# Nanobody variants against a YcfA-like protein

The target is a YcfA-like protein from Bacillota.

Target sequence: MLLGKWDKLIRDILSENKNLRFDDLSKALIKMGYKEYQPKSGGSHYTYRKEKCMPITLPKQQPMNKAYIELVSNAVKQYLETEG

Starting nanobody, numbered sequentially along the chain: DVQLQASGGGSVQAGGSLRLSCVASQNLSDGYALGWYRQVPGSQRERVALIYIDVATYAGSVEGRFTISRDNAKNSIYLQMNNLKPEDSAVYYCRAAGGRGYWGQGTQVTVSS

Modelled complex:
């Protein structure tokens, strides 16, 4: 059985792959139903909001700090438990 | 609908081991997130372990002691619980989530000091 791009992305985030980039995490959050909000003028952090979920803030940085990868991994776990 | 049936609970002394099994009524595809949860009376049900495809994750309180696994040929999910502690005492539930979420009936685990 072949795995789709979404399944691979979810698997990578759950494993907390340290090579994940901002675009990978952003794409996953958006597909899970978070809305993306641009940083305020002069800021560098994007905010992701979804009803009944804690907001998640990600900086556009490379390499991505593991703490942010962990935040998105937790959101994936919640998504799989509730929608998955 | 997928029906899940959990078994393998029981009473054991602290330091002991138990293996929980959960059998699904039909094949579970790789797209399912499979998990074990536990609940003590008066508390919310908490995630203990989750497996997606080949990636397993654990609650910090059980990491290194519990192992989740799946056997797709037998439509089964397992939880190997080693070095059990009294705080592991709870009703354990299996879950399969893949577009819809399905819960098994609970199996009681009681760990005495």
């Amino acid at each position: 059985m072949l795995l789709g791009k979404w399944d691979k992305l979810i698997r990578d985030i759950l494993s907390e792959n340290k090579n994940l980039r901002f675009d990978d995490l952003s794409k996953a959050l958006i597909k899970m139903g978070y809305k993306e909000y641009q940083p305020k003028s002069g800021g560098s952090h994007y905010t992701y909001r979804k009803e009944k979920c804690m907001p998640i803030t990600l900086p556009k940085q490379q390499p991505m700090n593991k703490a942010y990868i962990e935040l998105v991994s937790n959101a994936v776990k919640q998504y799989l438990e509730t929608e998955g | 609908d997928v029906q899940l049936q959990a078994s393998g609970g029981g009473s054991v002394q602290a330091g002991g081991s138990l293996r929980l099994s959960c059998v699904a009524s039909q094949n579970l595809s790789d797209g399912y997130a499979l998990g074990w949860y536990r609940q003590v009376p008066g508390s919310q049900r908490e995630r203990v372990a989750l497996i997606y495809i080949d990636v397993a994750t654990y609650a910090g309180s059980v990491e290194g002691r519990f192992t989740i696994s799946r056997d797709n040929a037998k439509n089964s999910i397992y939880l190997q619980m080693n070095n059990l502690k009294p705080e592991d005492s709870a009703v354990y539930y299996c879950r399969a989530a893949g577009g819809r979420g399905y819960w098994g009936q609970g199996t009681q685990v009681t760990v005495s000091s």

All structures and binding outcomes here were computed, and none was measured.

## 1. Positions 53 and 57

The first variant changed I to L at position 53 and T to L at position 57, both in CDR2. I53 had rested against target L3 and R11, and T57 against target K77.

It underperformed the starting design in silico. Both leucines kept those partners and L53 also reached target D7, but binder V55 lost target S15. The new shapes may have nudged the loop out of place.

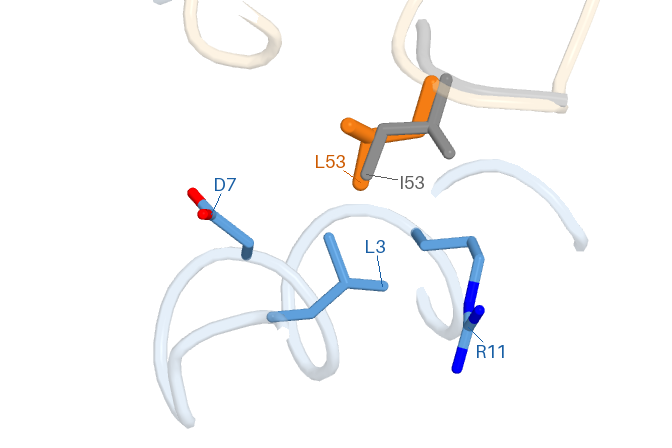
I to L at position 53 beside target L3, D7 and R11, with the old side chain gray, the new one orange and target residues blue. These views use one predicted model apiece and draw its polar contacts as dashes; the discussion ignores those that don't recur across predictions.

## 2. Positions 52 and 55

Next came Y to D at position 52 and V to I at position 55. Y52 had hydrogen-bonded to target D7 and touched I10, L14 and L80, while V55 lay against target R11, L14 and S15.

The modelled interface deteriorated sharply, and the binder could not be placed reliably. Aspartate would put a charge into a largely hydrophobic patch beside an acidic residue, a plausible cause, though I55 may have contributed.

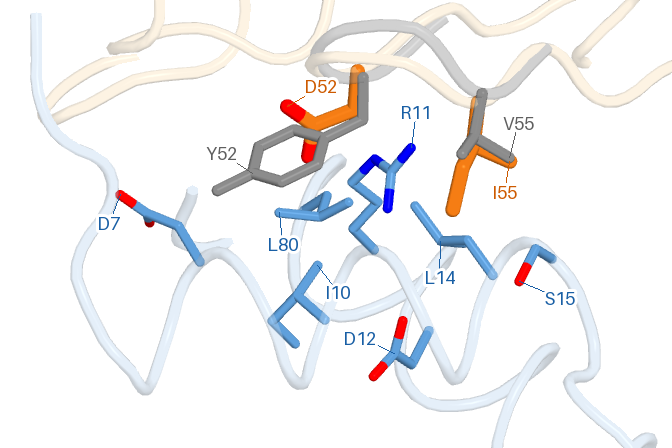
Y to D at position 52 and V to I at position 55, overlaid on the earlier pose near target D7, I10, R11, L14, S15 and L80.

## 3. Positions 50 and 52

This variant combined L to S at position 50 with Y to F at position 52. L50 had leaned on target K77, and Y52 had supplied the hydrogen bond to target D7.

The pair was predicted to be deleterious, and its binding geometry was uncertain. Serine would cover less of the lysine's aliphatic stem and phenylalanine lacks the hydroxyl, so either loss could have mattered.

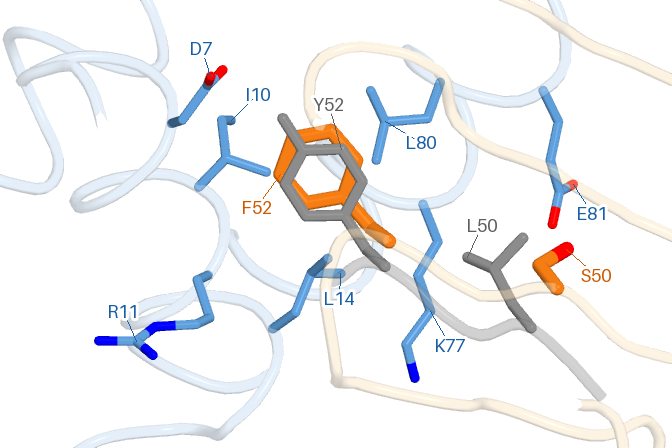
L to S at position 50 and Y to F at position 52, with target D7, I10, L14, K77 and L80.

## 4. Positions 55 and 99

The changes were V to Q at position 55 and G to Y at position 99, in CDR3. V55 had sat on the helix bearing target R11, L14 and S15, whereas G99 only grazed target E83 and G84.

The variant underperformed badly in silico and gave no trustworthy arrangement. A long, polar glutamine may suit valine's spot poorly, but this pair could not separate that from the added ring.

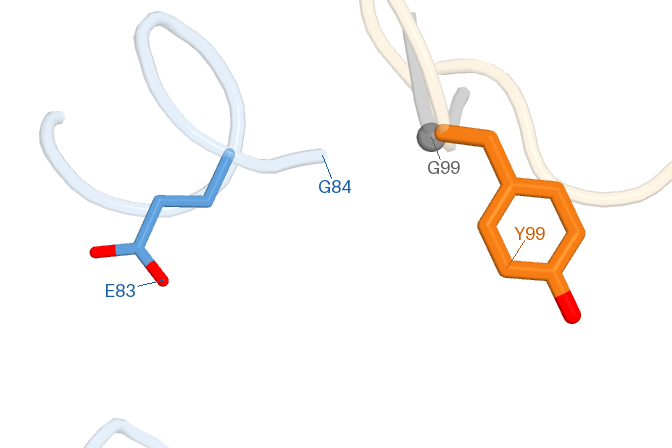
G to Y at position 99, overlaid on the earlier pose beside target E83 and G84.

## 5. Positions 33 and 52

Here A to L at position 33, in CDR1, accompanied Y to H at position 52. A33 had touched target L80, which Y52 contacted along with D7, I10 and L14.

The modelled interface deteriorated. H52 retained only target L14 and L80. Binder L33 and A97 picked up target E81, but binder Y37 stopped nestling against it and I53 lost target R11. Histidine probably filled the patch less well, and leucine may have crowded its neighbors.

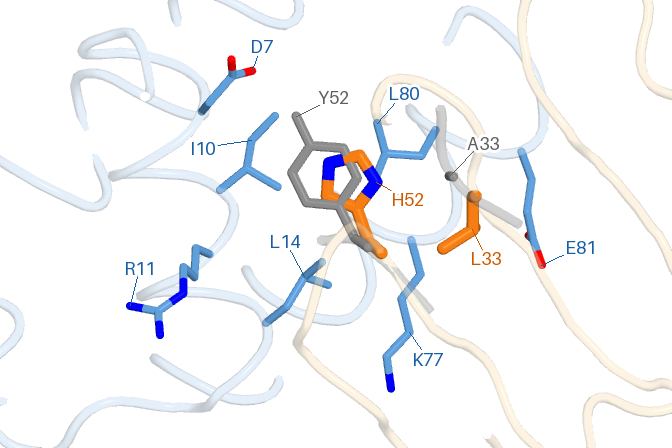
A to L at position 33 and Y to H at position 52, with target D7, I10, L14, L80 and E81.

## 6. Positions 33 and 99

A to Y at position 33 was paired with G to T at position 99. The alanine had met target L80, and the glycine had brushed target E83 and G84.

In silico, this underperformed the starting design, still the current lead, and the docking was uncertain. Both enlargements at position 33 had now appeared in weaker predictions, suggesting little room there, although neither was tested alone.

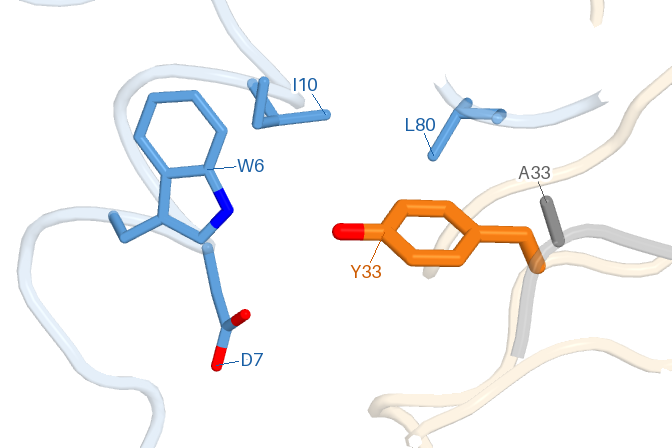
A to Y at position 33, with target W6, D7, I10 and L80.

## 7. Positions 52 and 53

This variant carried Y to I at position 52 and I to T at position 53. The original pair had covered target L3, D7, I10, R11, L14 and L80.

The changes were predicted to be strongly deleterious, leaving no dependable model of the complex. Losing a flat ring while making its neighbor more polar probably removed too much hydrophobic surface.

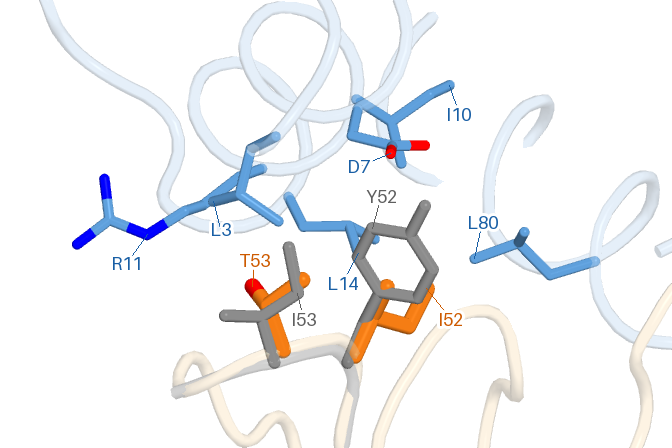
Y to I at position 52 and I to T at position 53, overlaid on the earlier pose near target L3, D7, I10, R11 and L80.

## 8. Positions 30 and 52

D to A at position 30, in CDR1, came with Y to F at position 52. D30 had only skimmed target L3, while Y52 had hydrogen-bonded to target D7 and met I10, L14 and L80.

The modelled interface improved, and this variant became the current lead. A30 touched target M1, and F52 settled against target D7, I10, R11 and L80. Binder I53 gained target D7 and T57 gained L14, while binder R47 lost K77.

The hydroxyl thus seemed dispensable, which made S50 the likelier problem in variant 3. Removing a charge near hydrophobic target M1 and L3 may also have helped.

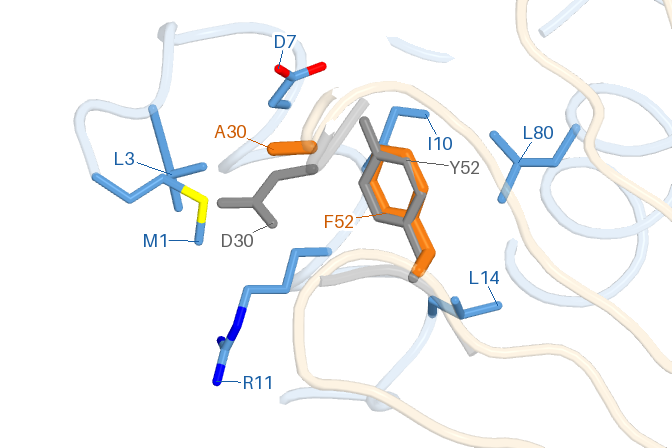
D to A at position 30 and Y to F at position 52, with target M1, L3, D7, I10, R11 and L80.

## 9. Positions 52 and 95

The current lead received F to I at position 52 and R to N at position 95, in CDR3. F52 had contacted target D7, I10, R11 and L80, and R95 had hydrogen-bonded to the backbone of target E81.

The variant fell far short in silico, with no reliable placement. As in variant 7, isoleucine appeared a poor substitute for a ring, though the short asparagine could share responsibility.

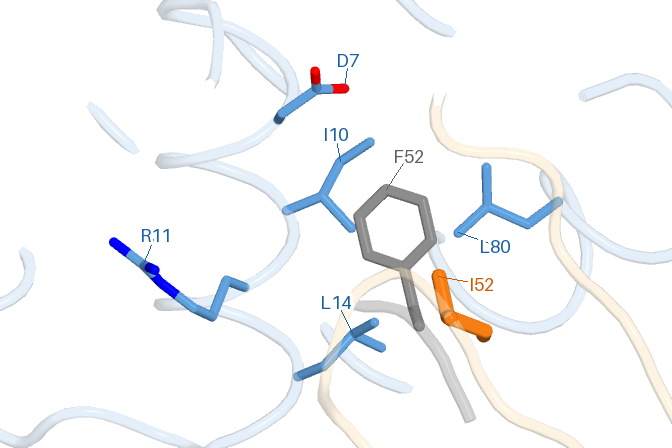
F to I at position 52, with target D7, I10, R11, L14 and L80.

## 10. Positions 57 and 95

This time the changes were T to V at position 57 and R to L at position 95. T57 had lain against target L14 and K77, and R95 had bonded to the backbone of target E81.

They were predicted to be beneficial, and both were carried forward. V57 kept both partners, L95 traded the hydrogen bond for close contact with target E81, and binder R47 regained target K77.

Valine keeps threonine's shape without the hydroxyl, which plausibly suits a leucine and a lysine stem. L95 may similarly cover the glutamate's carbon atoms, but the individual contributions were unresolved.

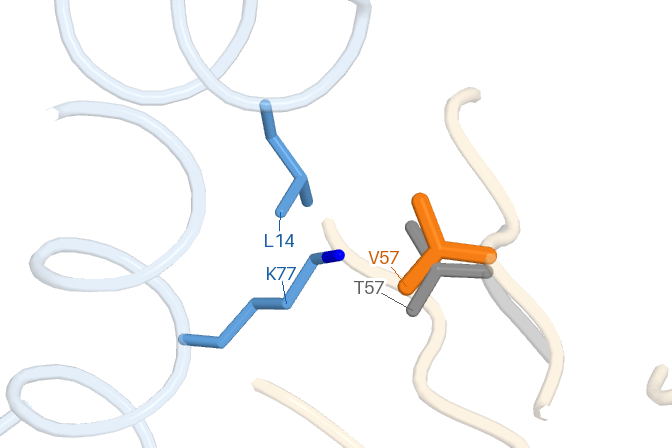
T to V at position 57 beside target L14 and K77.

## 11. Positions 31 and 98

G to Q at position 31, in CDR1, joined G to H at position 98, in CDR3. G31 had made no persistent target contact, and G98 had just reached target G84.

This variant outperformed the current lead in silico and replaced it. Q31 hydrogen-bonded to target D7, H98 bonded to the backbone of target G84, and binder S29 gained target M1. Both side chains apparently found polar partners at the rim without disturbing the center.

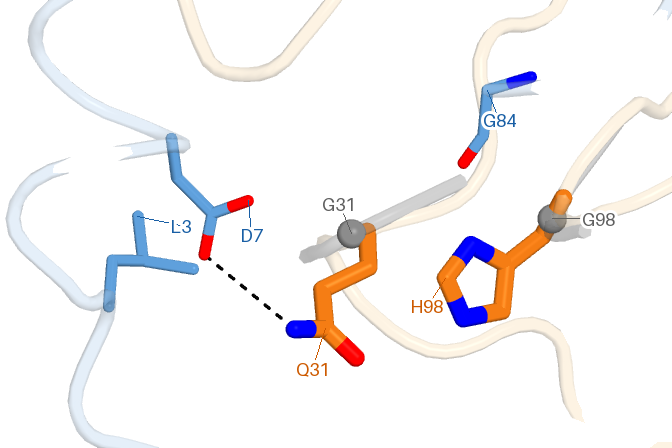
G to Q at position 31 and G to H at position 98, with target L3, D7 and G84.

## 12. Positions 57 and 95

The next variant took V to F at position 57 and L to Y at position 95. V57 had touched target L14 and K77, and L95 target E81.

The modelled interface deteriorated markedly. Both rings kept those contacts, Y95 added a hydrogen bond to the target E81 backbone, and binder F52 reached target L14. However, binder S29, L50 and A97 lost target M1, K77 and E81, respectively. The extra bulk may have propped the surfaces apart, as L57 might have done in variant 1.

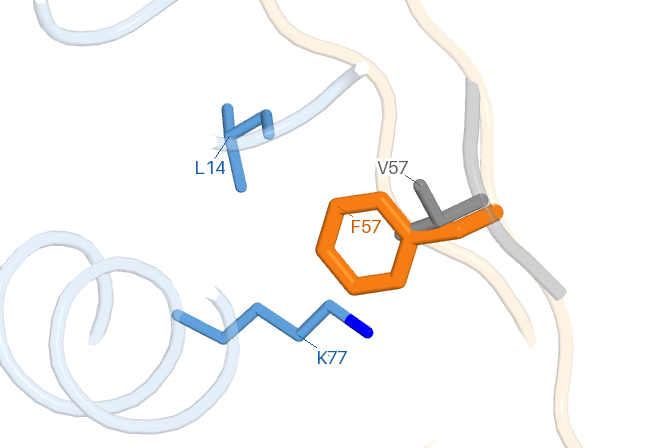
V to F at position 57 beside target L14 and K77.

## 13. Positions 50 and 52

L to F at position 50 was combined with F to V at position 52. L50 had rested on target K77, and F52 on target D7, I10, R11 and L80.

The combination was predicted to be highly deleterious, and no convincing complex emerged. Valine probably left the patch underfilled, and a ring at position 50 evidently did not compensate.

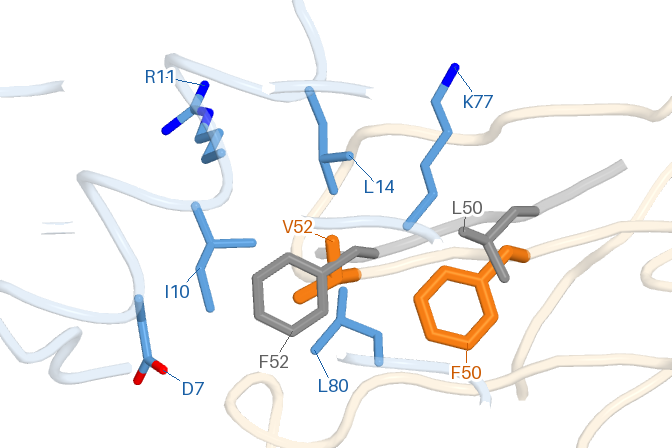
L to F at position 50 and F to V at position 52, with target D7, I10, R11, K77 and L80.

## 14. Positions 30 and 50

These changes were A to G at position 30 and L to I at position 50. In the current lead, A30 lightly touched target L3 and L50 lay along target K77.

The variant underperformed in silico. Neither new residue held a lasting contact, binder S29 lost target M1, and the hydrogen bonds from binder Q31 and H98 disappeared. Glycine may have loosened CDR1, while isoleucine's earlier branch may have kept it from reaching the lysine.

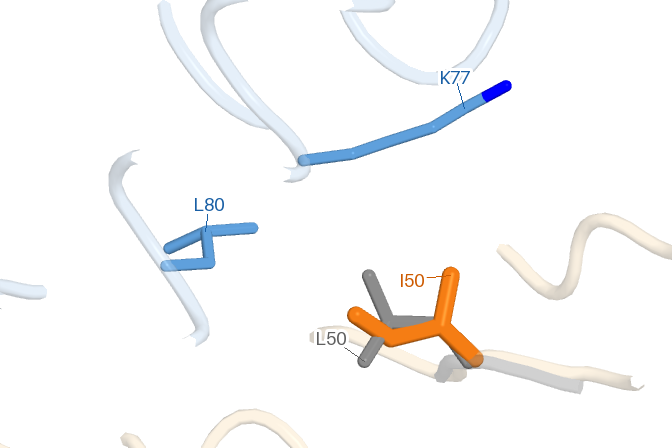
L to I at position 50, with target K77 and L80.

## 15. Positions 55 and 101

V to L at position 55 came with G to F at position 101, in CDR3. V55 had contacted target R11, L14 and S15, while G101 only fringed target E81 and T82.

In silico the variant fared much worse, and its orientation was unresolved. Isoleucine, glutamine and leucine at position 55 had all accompanied large predicted losses, suggesting a site sized for valine, although F101 could also have clashed.

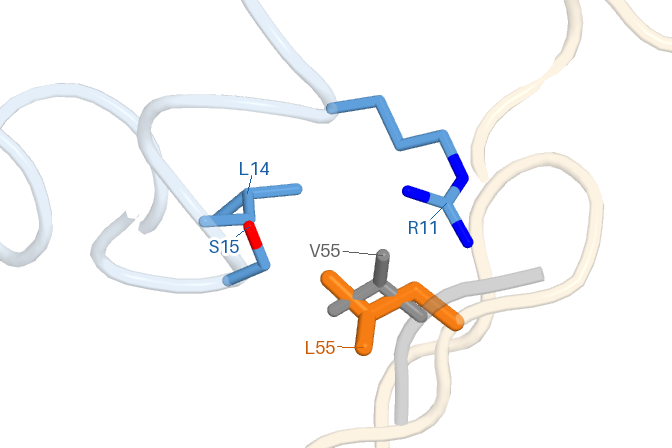
V to L at position 55 beside target R11, L14 and S15.

## 16. Positions 29 and 99

S to T at position 29, in CDR1, was paired with G to Y at position 99. S29 had touched target M1, and G99 by now shared a backbone-to-backbone hydrogen bond with target E83.

The pair was predicted to be neutral, so the current lead stayed. Both contacts persisted, as is reasonable for a conservative swap and a bond that needs no side chain. This tolerance of Y99 pointed toward Q55 as the problem in variant 4, albeit in a different background.

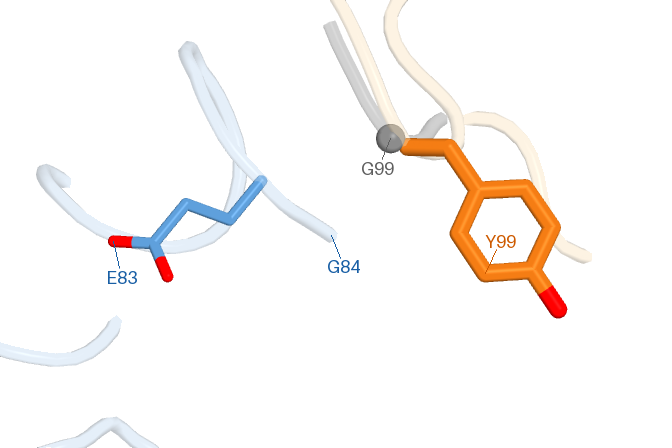
G to Y at position 99 beside target E83 and G84.

## The resulting design

The best design was variant 11: DVQLQASGGGSVQAGGSLRLSCVASQNLSAQYALGWYRQVPGSQRERVALIFIDVAVYAGSVEGRFTISRDNAKNSIYLQMNNLKPEDSAVYYCLAAHGRGYWGQGTQVTVSS

It carried A30, Q31, F52, V57, L95 and H98. In silico it far outperformed the starting nanobody, with a confidently modelled interface.

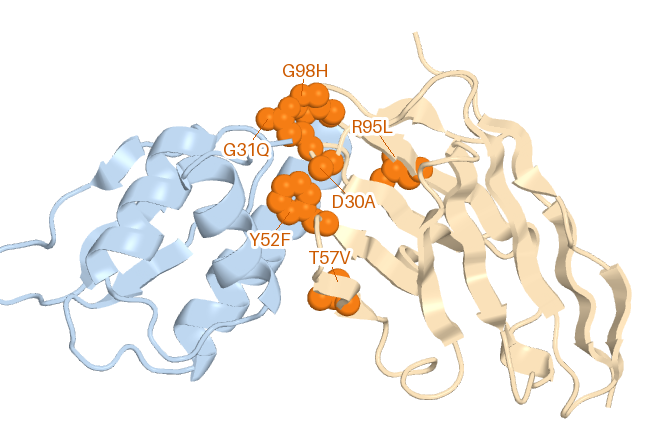
The whole final complex, with the target pale blue, the binder pale orange and side chains that differ from the start as orange spheres.

## What this target wants from a binder

The predictions favor a six-membered aromatic ring at binder position 52, against target D7, I10, R11 and L80. Around it they favor closely fitted aliphatic residues: binder A33 on target L80, L50 on K77, I53 by L3, V55 on the R11 to S15 stretch, V57 against L14 and K77, and L95 on E81.

Polar contacts complete the modelled interface. Binder D54 forms a salt bridge with target R11, while framework R47 and Y37 engage target E81 through a salt bridge and a hydrogen bond. These three were never varied. At the rim, the predictions favor binder Q31 bonding to target D7 and H98 to the G84 backbone, with uncharged A30 near the target's N-terminus.

They disfavor small, charged or aliphatic residues at binder position 52, replacing L50, added bulk at 33, 55 and 57, and tyrosine or asparagine at 95. Because every change came in a pair, each of these preferences remains an inference.